A leucine at the start of a helix, flanked by a tyrosine and a threonine, lay at the heart of the modelled binding site on a HEAT repeat domain-containing protein from Candidatus Uhrbacteria. The binder was a nanobody.

Target sequence: MPRQQTGEEETYEAFRERVFGPAYMVWHEGGPDTERIRAITDPQERQQTEKMLMRGVTQERDADAIRAWEVFDPQKGVQVILSVFDQGERGGYMAALAQFLLDHNRQATDQEKAMYREMIIGSITGDRGIYALDTLIAARHLPIDTDVVDALLERVAHAPGYLTRYHAADSLLELGHIEPKGIAQHAEIFSLIVPRLDIHQKELKPNQSDWERHQKAADLLRALLPL

Starting nanobody: QVQLVESGGGLVQPGGSLRLSCAASGFTIRDAIMYWVRQAPGKGPEWLSHMRGNSGSAKYTDSVKGRFTISRDNAKNTLYLQMNSLKPDDTAVYYCVALLADPTGYDYWGQGTQVTVSS

Structure prediction before any mutation:
Amino acid sequence: MPRQQTGEEETYEAFRERVFGPAYMVWHEGGPDTERIRAITDPQERQQTEKMLMRGVTQERDADAIRAWEVFDPQKGVQVILSVFDQGERGGYMAALAQFLLDHNRQATDQEKAMYREMIIGSITGDRGIYALDTLIAARHLPIDTDVVDALLERVAHAPGYLTRYHAADSLLELGHIEPKGIAQHAEIFSLIVPRLDIHQKELKPNQSDWERHQKAADLLRALLPL
Amino acid sequence: QVQLVESGGGLVQPGGSLRLSCAASGFTIRDAIMYWVRQAPGKGPEWLSHMRGNSGSAKYTDSVKGRFTISRDNAKNTLYLQMNSLKPDDTAVYYCVALLADPTGYDYWGQGTQVTVSS
């Protein structure tokens, strides 16, 4: 186990484990261990943590660092995030930055707030690539309303990839506080979103029957929600 | 030409360990979100864990948290799942799945490898 007292510079990966908790652990909201962060009171340790959290946002593009800022010092987090925020960039990372600004930038105008929300919702249906999952997960933390619900339901009904349907459905359950947790625990709905697989190749493209199943899953999920 | 080939499955006693491997070709795993998914008899595929490309940040479902570890070797273009403290409920076919940055939005699946936890 790496030693933190040997004088060697801490890597970002070691910092994550020390401050956020083991990287392989999964939280329901998908974030760092807030109790660890709150426990950092030593001024020298806080200064080092701040530097590494700044690196996490500005260099590593680490969505968990964004959530860590919320607990560590949300007002300084706003300053750091504004320094790299690009309203023209699409994707889950910028959506996570927009979510933080929506929650914590007390100086945001109504126009800026509407833009942040639009970026988050637009990323649900438009995001591809390495940040697609962050967008779907971040959505579960928005205030529940028809825009976010409709965007997630569109992903359940129309996403060609199973994992997108899976995470969109999970986020809908979390938004609605629906028990039991996890789409896999909702057998009827889950059976409607599972893929057809070729045992030696990639997921089969959805056919008309598949799209009908996915739409039925979306309809059942909507019926569970308090809207 | 995307291919994912899992290996490392087998029969193991409760409390035992296995390490699964997934050799990827036709793309660079650092450019994808890499997943482990399992399918138990009579059930649909369940997400277990994924790893983000650039950061290597990992997430886990509750039932495997603390017992399973996703990792990768970018030089070998290979994803791993270290499974410890295995339980009979972990019996399933385990799939490596890739989500690529392309406009189709399709997932790419391996052939699967069987894990059986039985005394």

All structures and binding changes were computed, not measured in the laboratory. Residues are numbered sequentially along each chain, without an antibody numbering scheme.

That leucine, target Leu163, was initially covered by binder Tyr35, Val97 and Asp107, while framework residues Pro45 and Trp109 rested against target Tyr162. Each mutant was made from the running best, which at first was the starting nanobody.

## Mutant 1: L100T, P103N

The binder was altered by L100T and P103N in CDR3, and its predicted grip stayed about the same. Leu100 had lacked a steady contact, and Thr100 only grazed target Gly129 and Ile130. Asn103, like the proline, merely brushed target Arg128. Neither swap was kept.

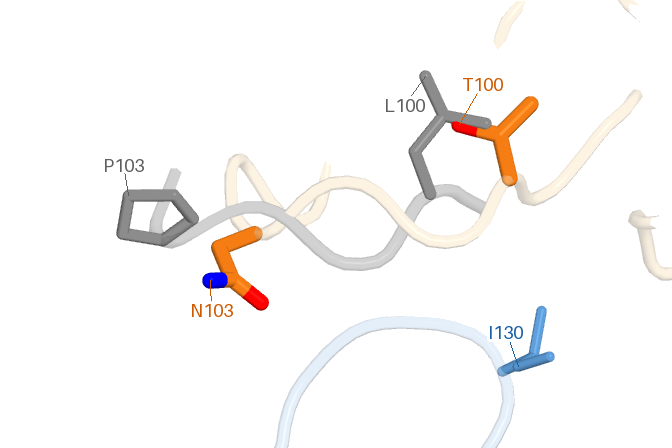
P103N and L100T near target Ile130, with old side chains gray, new ones orange and target residues blue. In every panel, a dashed line is a polar contact in that particular model; only those that persist from model to model count as bonds in the text.

## Mutant 2: I33K, S57T, K59E, A101M

With I33K, S57T, K59E and A101M in place, the modelled target was engaged about as well as before. In CDR1, Lys33 traded packing against target Ile130 for a hydrogen bond to its backbone and a salt bridge to target Asp134, while Met101 took up the packing. The CDR2 swaps made little contact. The pose shifted and binder Asp107 left target Leu163, perhaps offsetting the gains. The set was dropped.

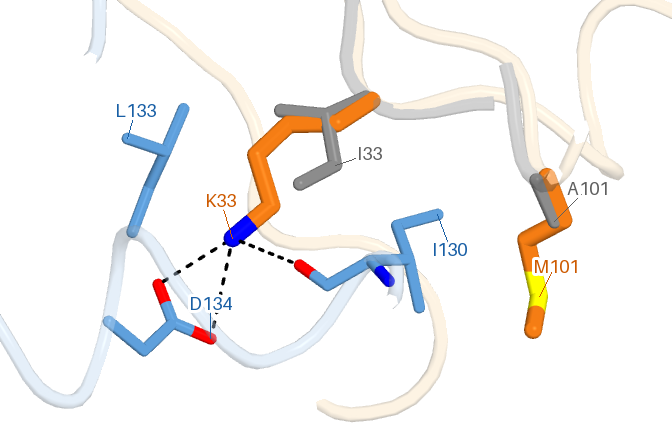
I33K and A101M beside target Ile130, Leu133 and Asp134, with the old binder laid onto the new pose.

## Mutant 3: R52E, N54G, A58T, A101K

The combination of R52E, N54G, A58T and A101K was predicted to be binding-neutral and was not kept. In CDR2, Glu52 put a like charge beside target Asp134, where arginine had formed a salt bridge. Binder Lys101 packed against and hydrogen-bonded to target Tyr131 in a shifted pose, possibly compensating.

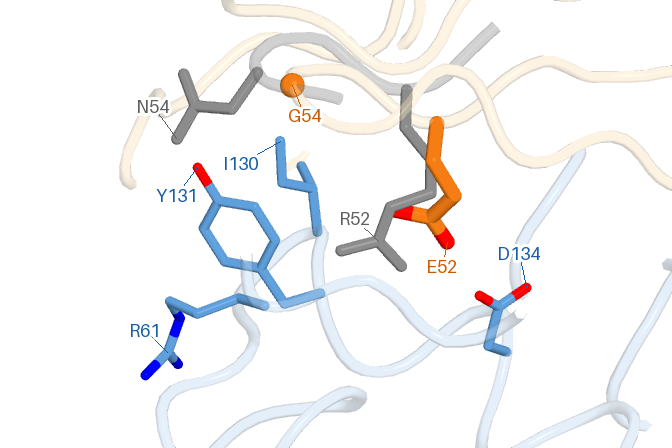
R52E and N54G with target Arg61, Ile130, Tyr131 and Asp134.

## Mutant 4: L99I

The L99I variant was expected to bind more tightly than the running best. Leucine at this CDR3 position had no steady partner, whereas isoleucine settled against target Leu163. Binder Tyr35 also gained a hydrogen bond to target His167. Branching closer to the backbone probably placed nonpolar surface where the target could meet it. This mutant became the running best.

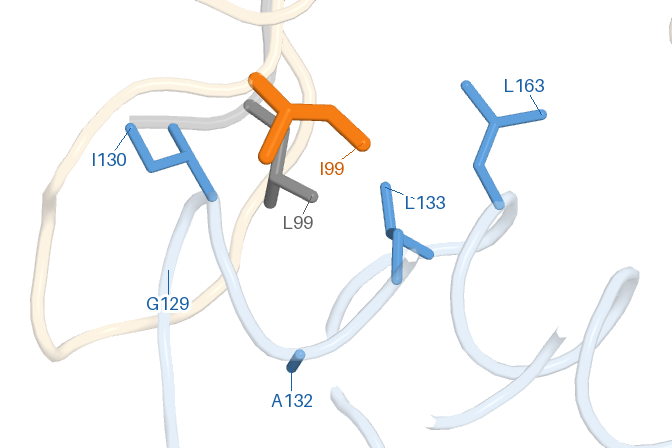
L99I among target Ile130, Leu133 and Leu163.

## Mutant 5: D107I

CDR3 was altered by D107I, which loosened the predicted grip. Aspartate had hydrogen-bonded to the backbone of target Tyr162 and Leu163, although it lay near the like charge of target Glu203. Isoleucine gave up those bonds, packing against target Gly161 and pairing backbones with Glu203 as the pose moved. Its branched bulk may have fitted poorly, and the swap was discarded.

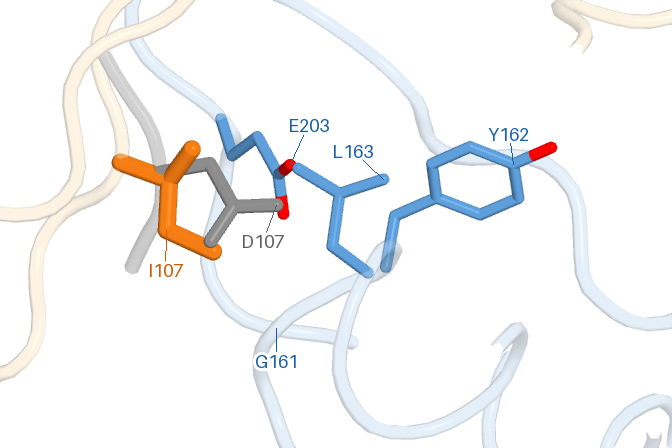
D107I with target Gly161, Tyr162, Leu163 and Glu203.

## Mutant 6: D31G, Y35L, I99V, D102V

With D31G, Y35L, I99V and D102V in place, computed engagement was worse than for the running best. Leu35 in CDR1 still touched target Leu163 but lost Leu133 and His167, and the shorter Val99 no longer reached Leu163. Binder positions 31 and 102 stayed peripheral. Lost packing was the likely cause, though no single swap could be blamed, and none was kept.

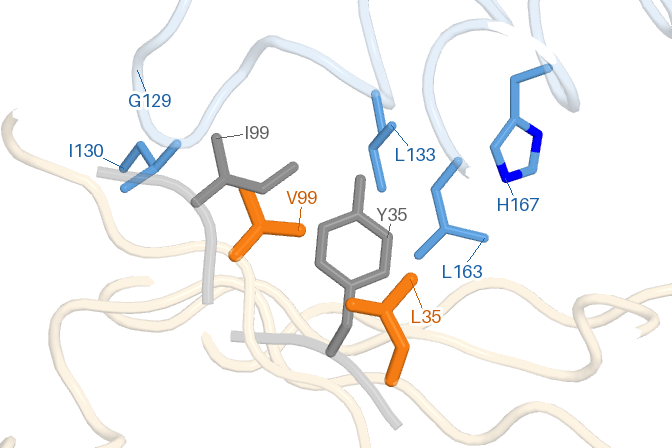
Y35L and I99V facing target Leu133, Leu163 and His167.

## Mutant 7: R52N, I99Q

For this binder, R52N with I99Q was predicted to be neutral. Asn52 replaced the salt bridge to target Asp134 with a hydrogen bond, and Gln99 exchanged packing against target Leu163 for a hydrogen bond to Thr164. Binder Tyr35 lost its bond to target His167, but new packing elsewhere may have balanced the losses. The running best stood.

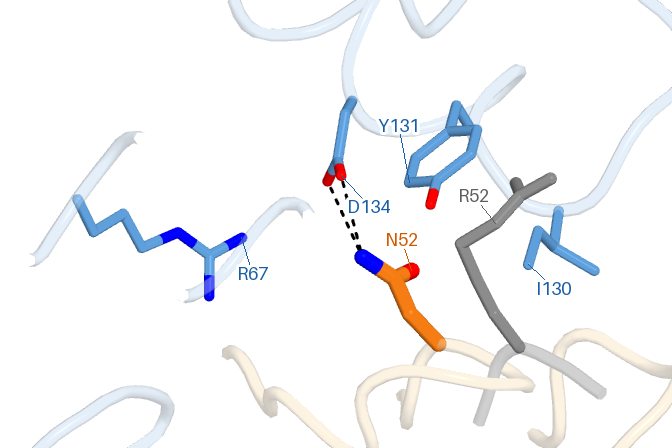
R52N near target Ile130, Tyr131 and Asp134.

## Mutant 8: L100W, P103Q

The variant carrying L100W and P103Q was expected to bind about as well as the running best. Neither new CDR3 side chain found a steady partner, and only the proline's faint touch on target Arg128 was lost. Both swaps were left behind.

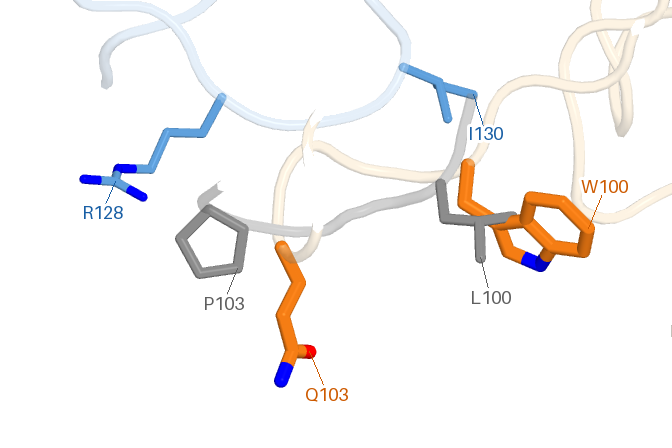
P103Q and L100W with target Arg128 and Ile130.

## Mutant 9: S55T

CDR2 was altered by S55T, leaving the modelled grip much as it was. Serine had rested against target Asp62, whereas threonine made a backbone hydrogen bond with target Arg16. One contact apparently stood in for another, and the swap was not retained.

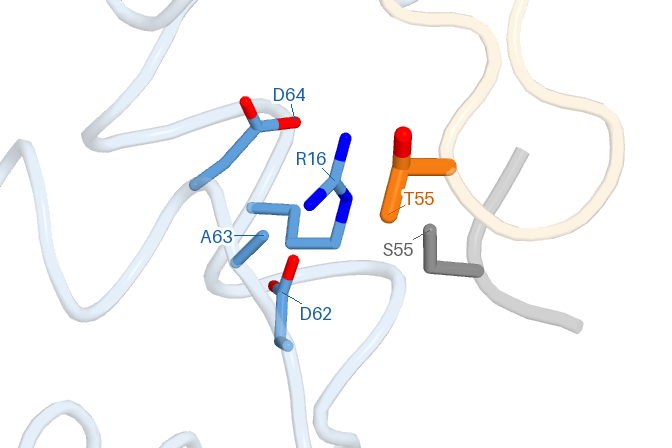
S55T beside target Arg16 and Asp62.

## Mutant 10: I33E, R52D, S57R, Y106F

With I33E, R52D, S57R and Y106F in place, predicted engagement roughly matched the running best. Glu33 gave up packing against target Ile130 and Leu133, and Asp52 lost the salt bridge to target Asp134. Binder Lys59 took over that bridge and Arg57 formed another with target Asp64, plausibly compensating. Phe106 packed much as tyrosine had. Nothing was carried forward.

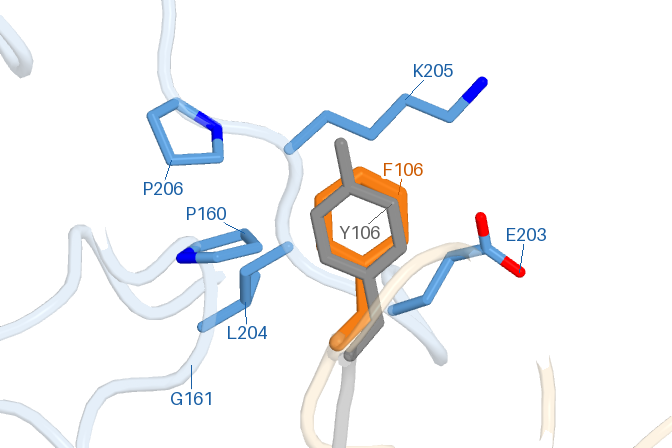
Y106F with target Pro160, Lys205 and Pro206.

## Mutant 11: T104P, G105D

Together, T104P and G105D were computed to be binding-neutral and were set aside. The old CDR3 residues had skimmed the target loop around Pro160. Both replacements lay against target Arg128, and Asp105 formed a salt bridge with it. The contacts did not explain why this brought no gain.

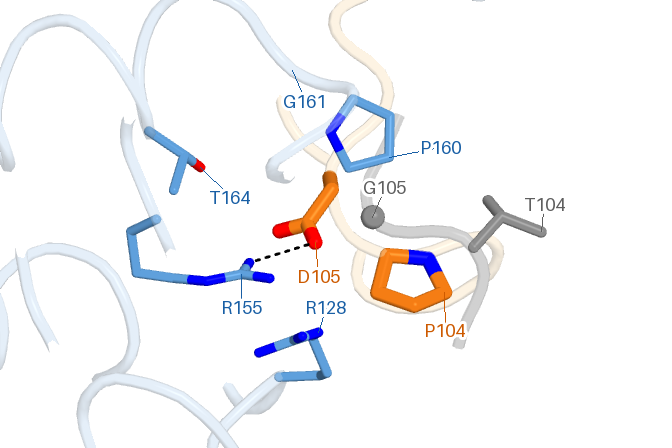
G105D and T104P beside target Arg128 and Pro160.

## Mutant 12: I99R

The I99R variant was expected to bind about as tightly as the running best. Like glutamine earlier, arginine left target Leu163 to hydrogen-bond with Thr164, and binder Tyr35 lost its bond to target His167. Either packing or a polar bond therefore seemed to serve at position 99. Isoleucine stayed.

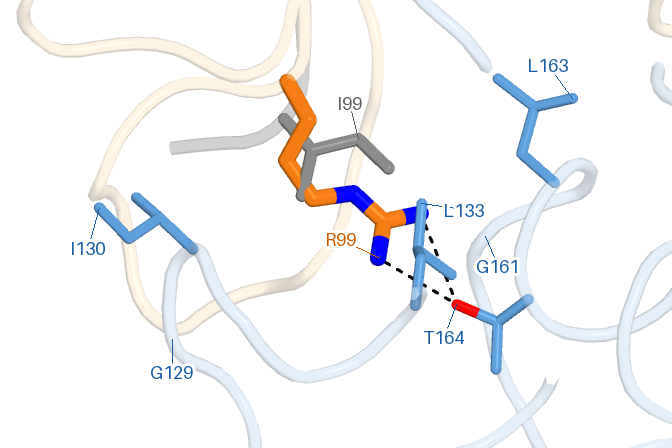
I99R with target Leu163 and Thr164.

## Mutant 13: Y106I, D107A

The binder was altered by Y106I and D107A, and its predicted grip tightened. Ile106 kept the tyrosine's contacts with target Pro160 and Lys205 and added Lys202 and Glu203. Ala107 shed the aspartate's hydrogen bonds and charge, pairing backbones with target Glu203. In the shifted pose, binder Thr104 paired likewise with target Gly161.

Isoleucine at 107 had also removed the charge and bonded to Glu203, so alanine's smallness, the swap at 106, or both probably made the difference. This mutant became the running best.

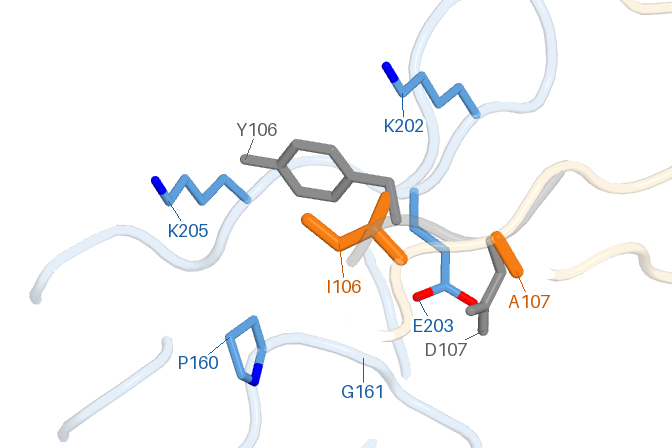
Y106I and D107A with target Pro160, Lys202, Glu203 and Lys205, the old binder laid onto the new pose.

## Mutant 14: H50L, R52N, I99M, A101K

With H50L, R52N, I99M and A101K in place, the modelled target was engaged better than by the running best. In CDR2, Leu50 packed against target Leu133, where histidine had only grazed Ile137. The longer, flexible Met99 reached target Ile130 as well as Leu163. Asn52 surrendered the salt bridge to target Asp134, and Lys101 made only glancing contact.

The pose shifted, bringing binder Ala58 and Tyr60 against target Trp27. Broader nonpolar packing was a plausible explanation, though no swap was isolated. All were carried forward.

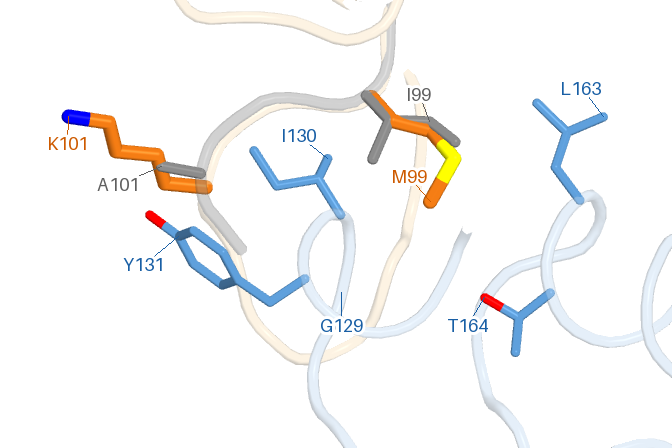
I99M and A101K near target Ile130, Tyr131 and Leu163, the old binder laid onto the new pose.

## Mutant 15: S57Q

For this binder, S57Q was predicted to be neutral. At the edge of the interface, a light touch on target Trp27 became an equally light one on Asp64. Serine was retained.

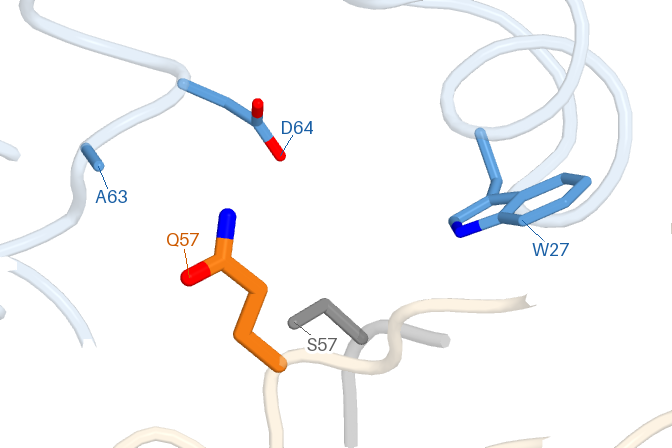
S57Q with target Trp27 and Asp64.

## Mutant 16: Y35W

The Y35W variant was expected to bind far less tightly than the running best. Tryptophan met target Leu133 and Leu163 but lost both packing and hydrogen bonding with His167. The pose moved, and binder Ala58 and Tyr60 left target Trp27. Losing the hydrogen bond had been tolerated before, so the larger ring probably disturbed the wider fit. The swap was rejected.

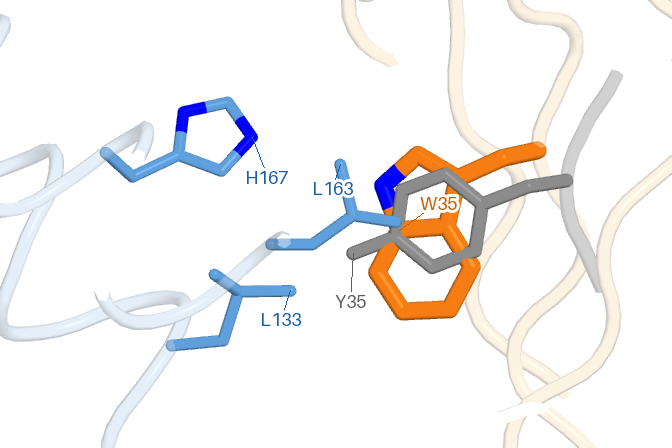
Y35W among target Leu133, Leu163 and His167.

## The resulting design

Mutant 14 was the overall best, with far better predicted binding than the start. It carried H50L, R52N, I99M, A101K, Y106I and D107A.

Final nanobody: QVQLVESGGGLVQPGGSLRLSCAASGFTIRDAIMYWVRQAPGKGPEWLSLMNGNSGSAKYTDSVKGRFTISRDNAKNTLYLQMNSLKPDDTAVYYCVAMLKDPTGIAYWGQGTQVTVSS

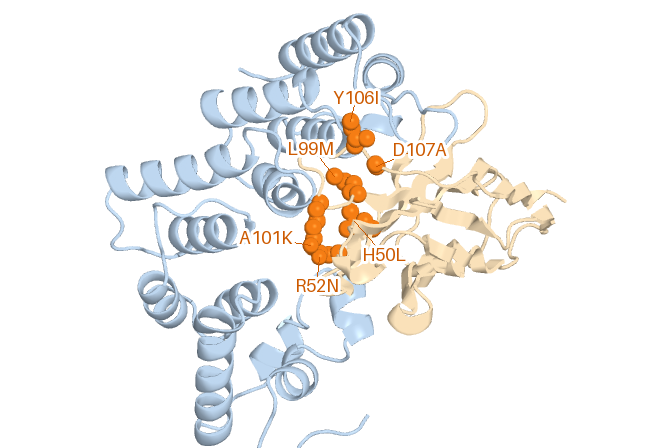
The final complex, with the target pale blue, the binder pale orange and side chains that differ from the start as orange spheres.

The predictions favored nonpolar cover for target Ile130, Leu133 and Leu163, supplied by binder Ile33, Leu50 and Met99, with Tyr35 spanning target Leu163 and His167. Position 99 seemed to need a side chain that reached this patch, and long polar ones bonding to target Thr164 were tolerated. Along target Lys202 and Glu203, the favored pair was isoleucine at binder position 106 and a small, uncharged alanine at 107. Framework Pro45, Trp47 and Trp109 held the surface around target Tyr162 and Tyr166 but were never varied.

The predictions argued against replacing binder Tyr35 with tryptophan, shrinking positions 35 and 99 together, or placing isoleucine at 107. Mutants with new salt bridges brought no net gain, and the bridge from binder Arg52 appeared dispensable. Above all, the predictions favored closely fitted packing around target Leu163.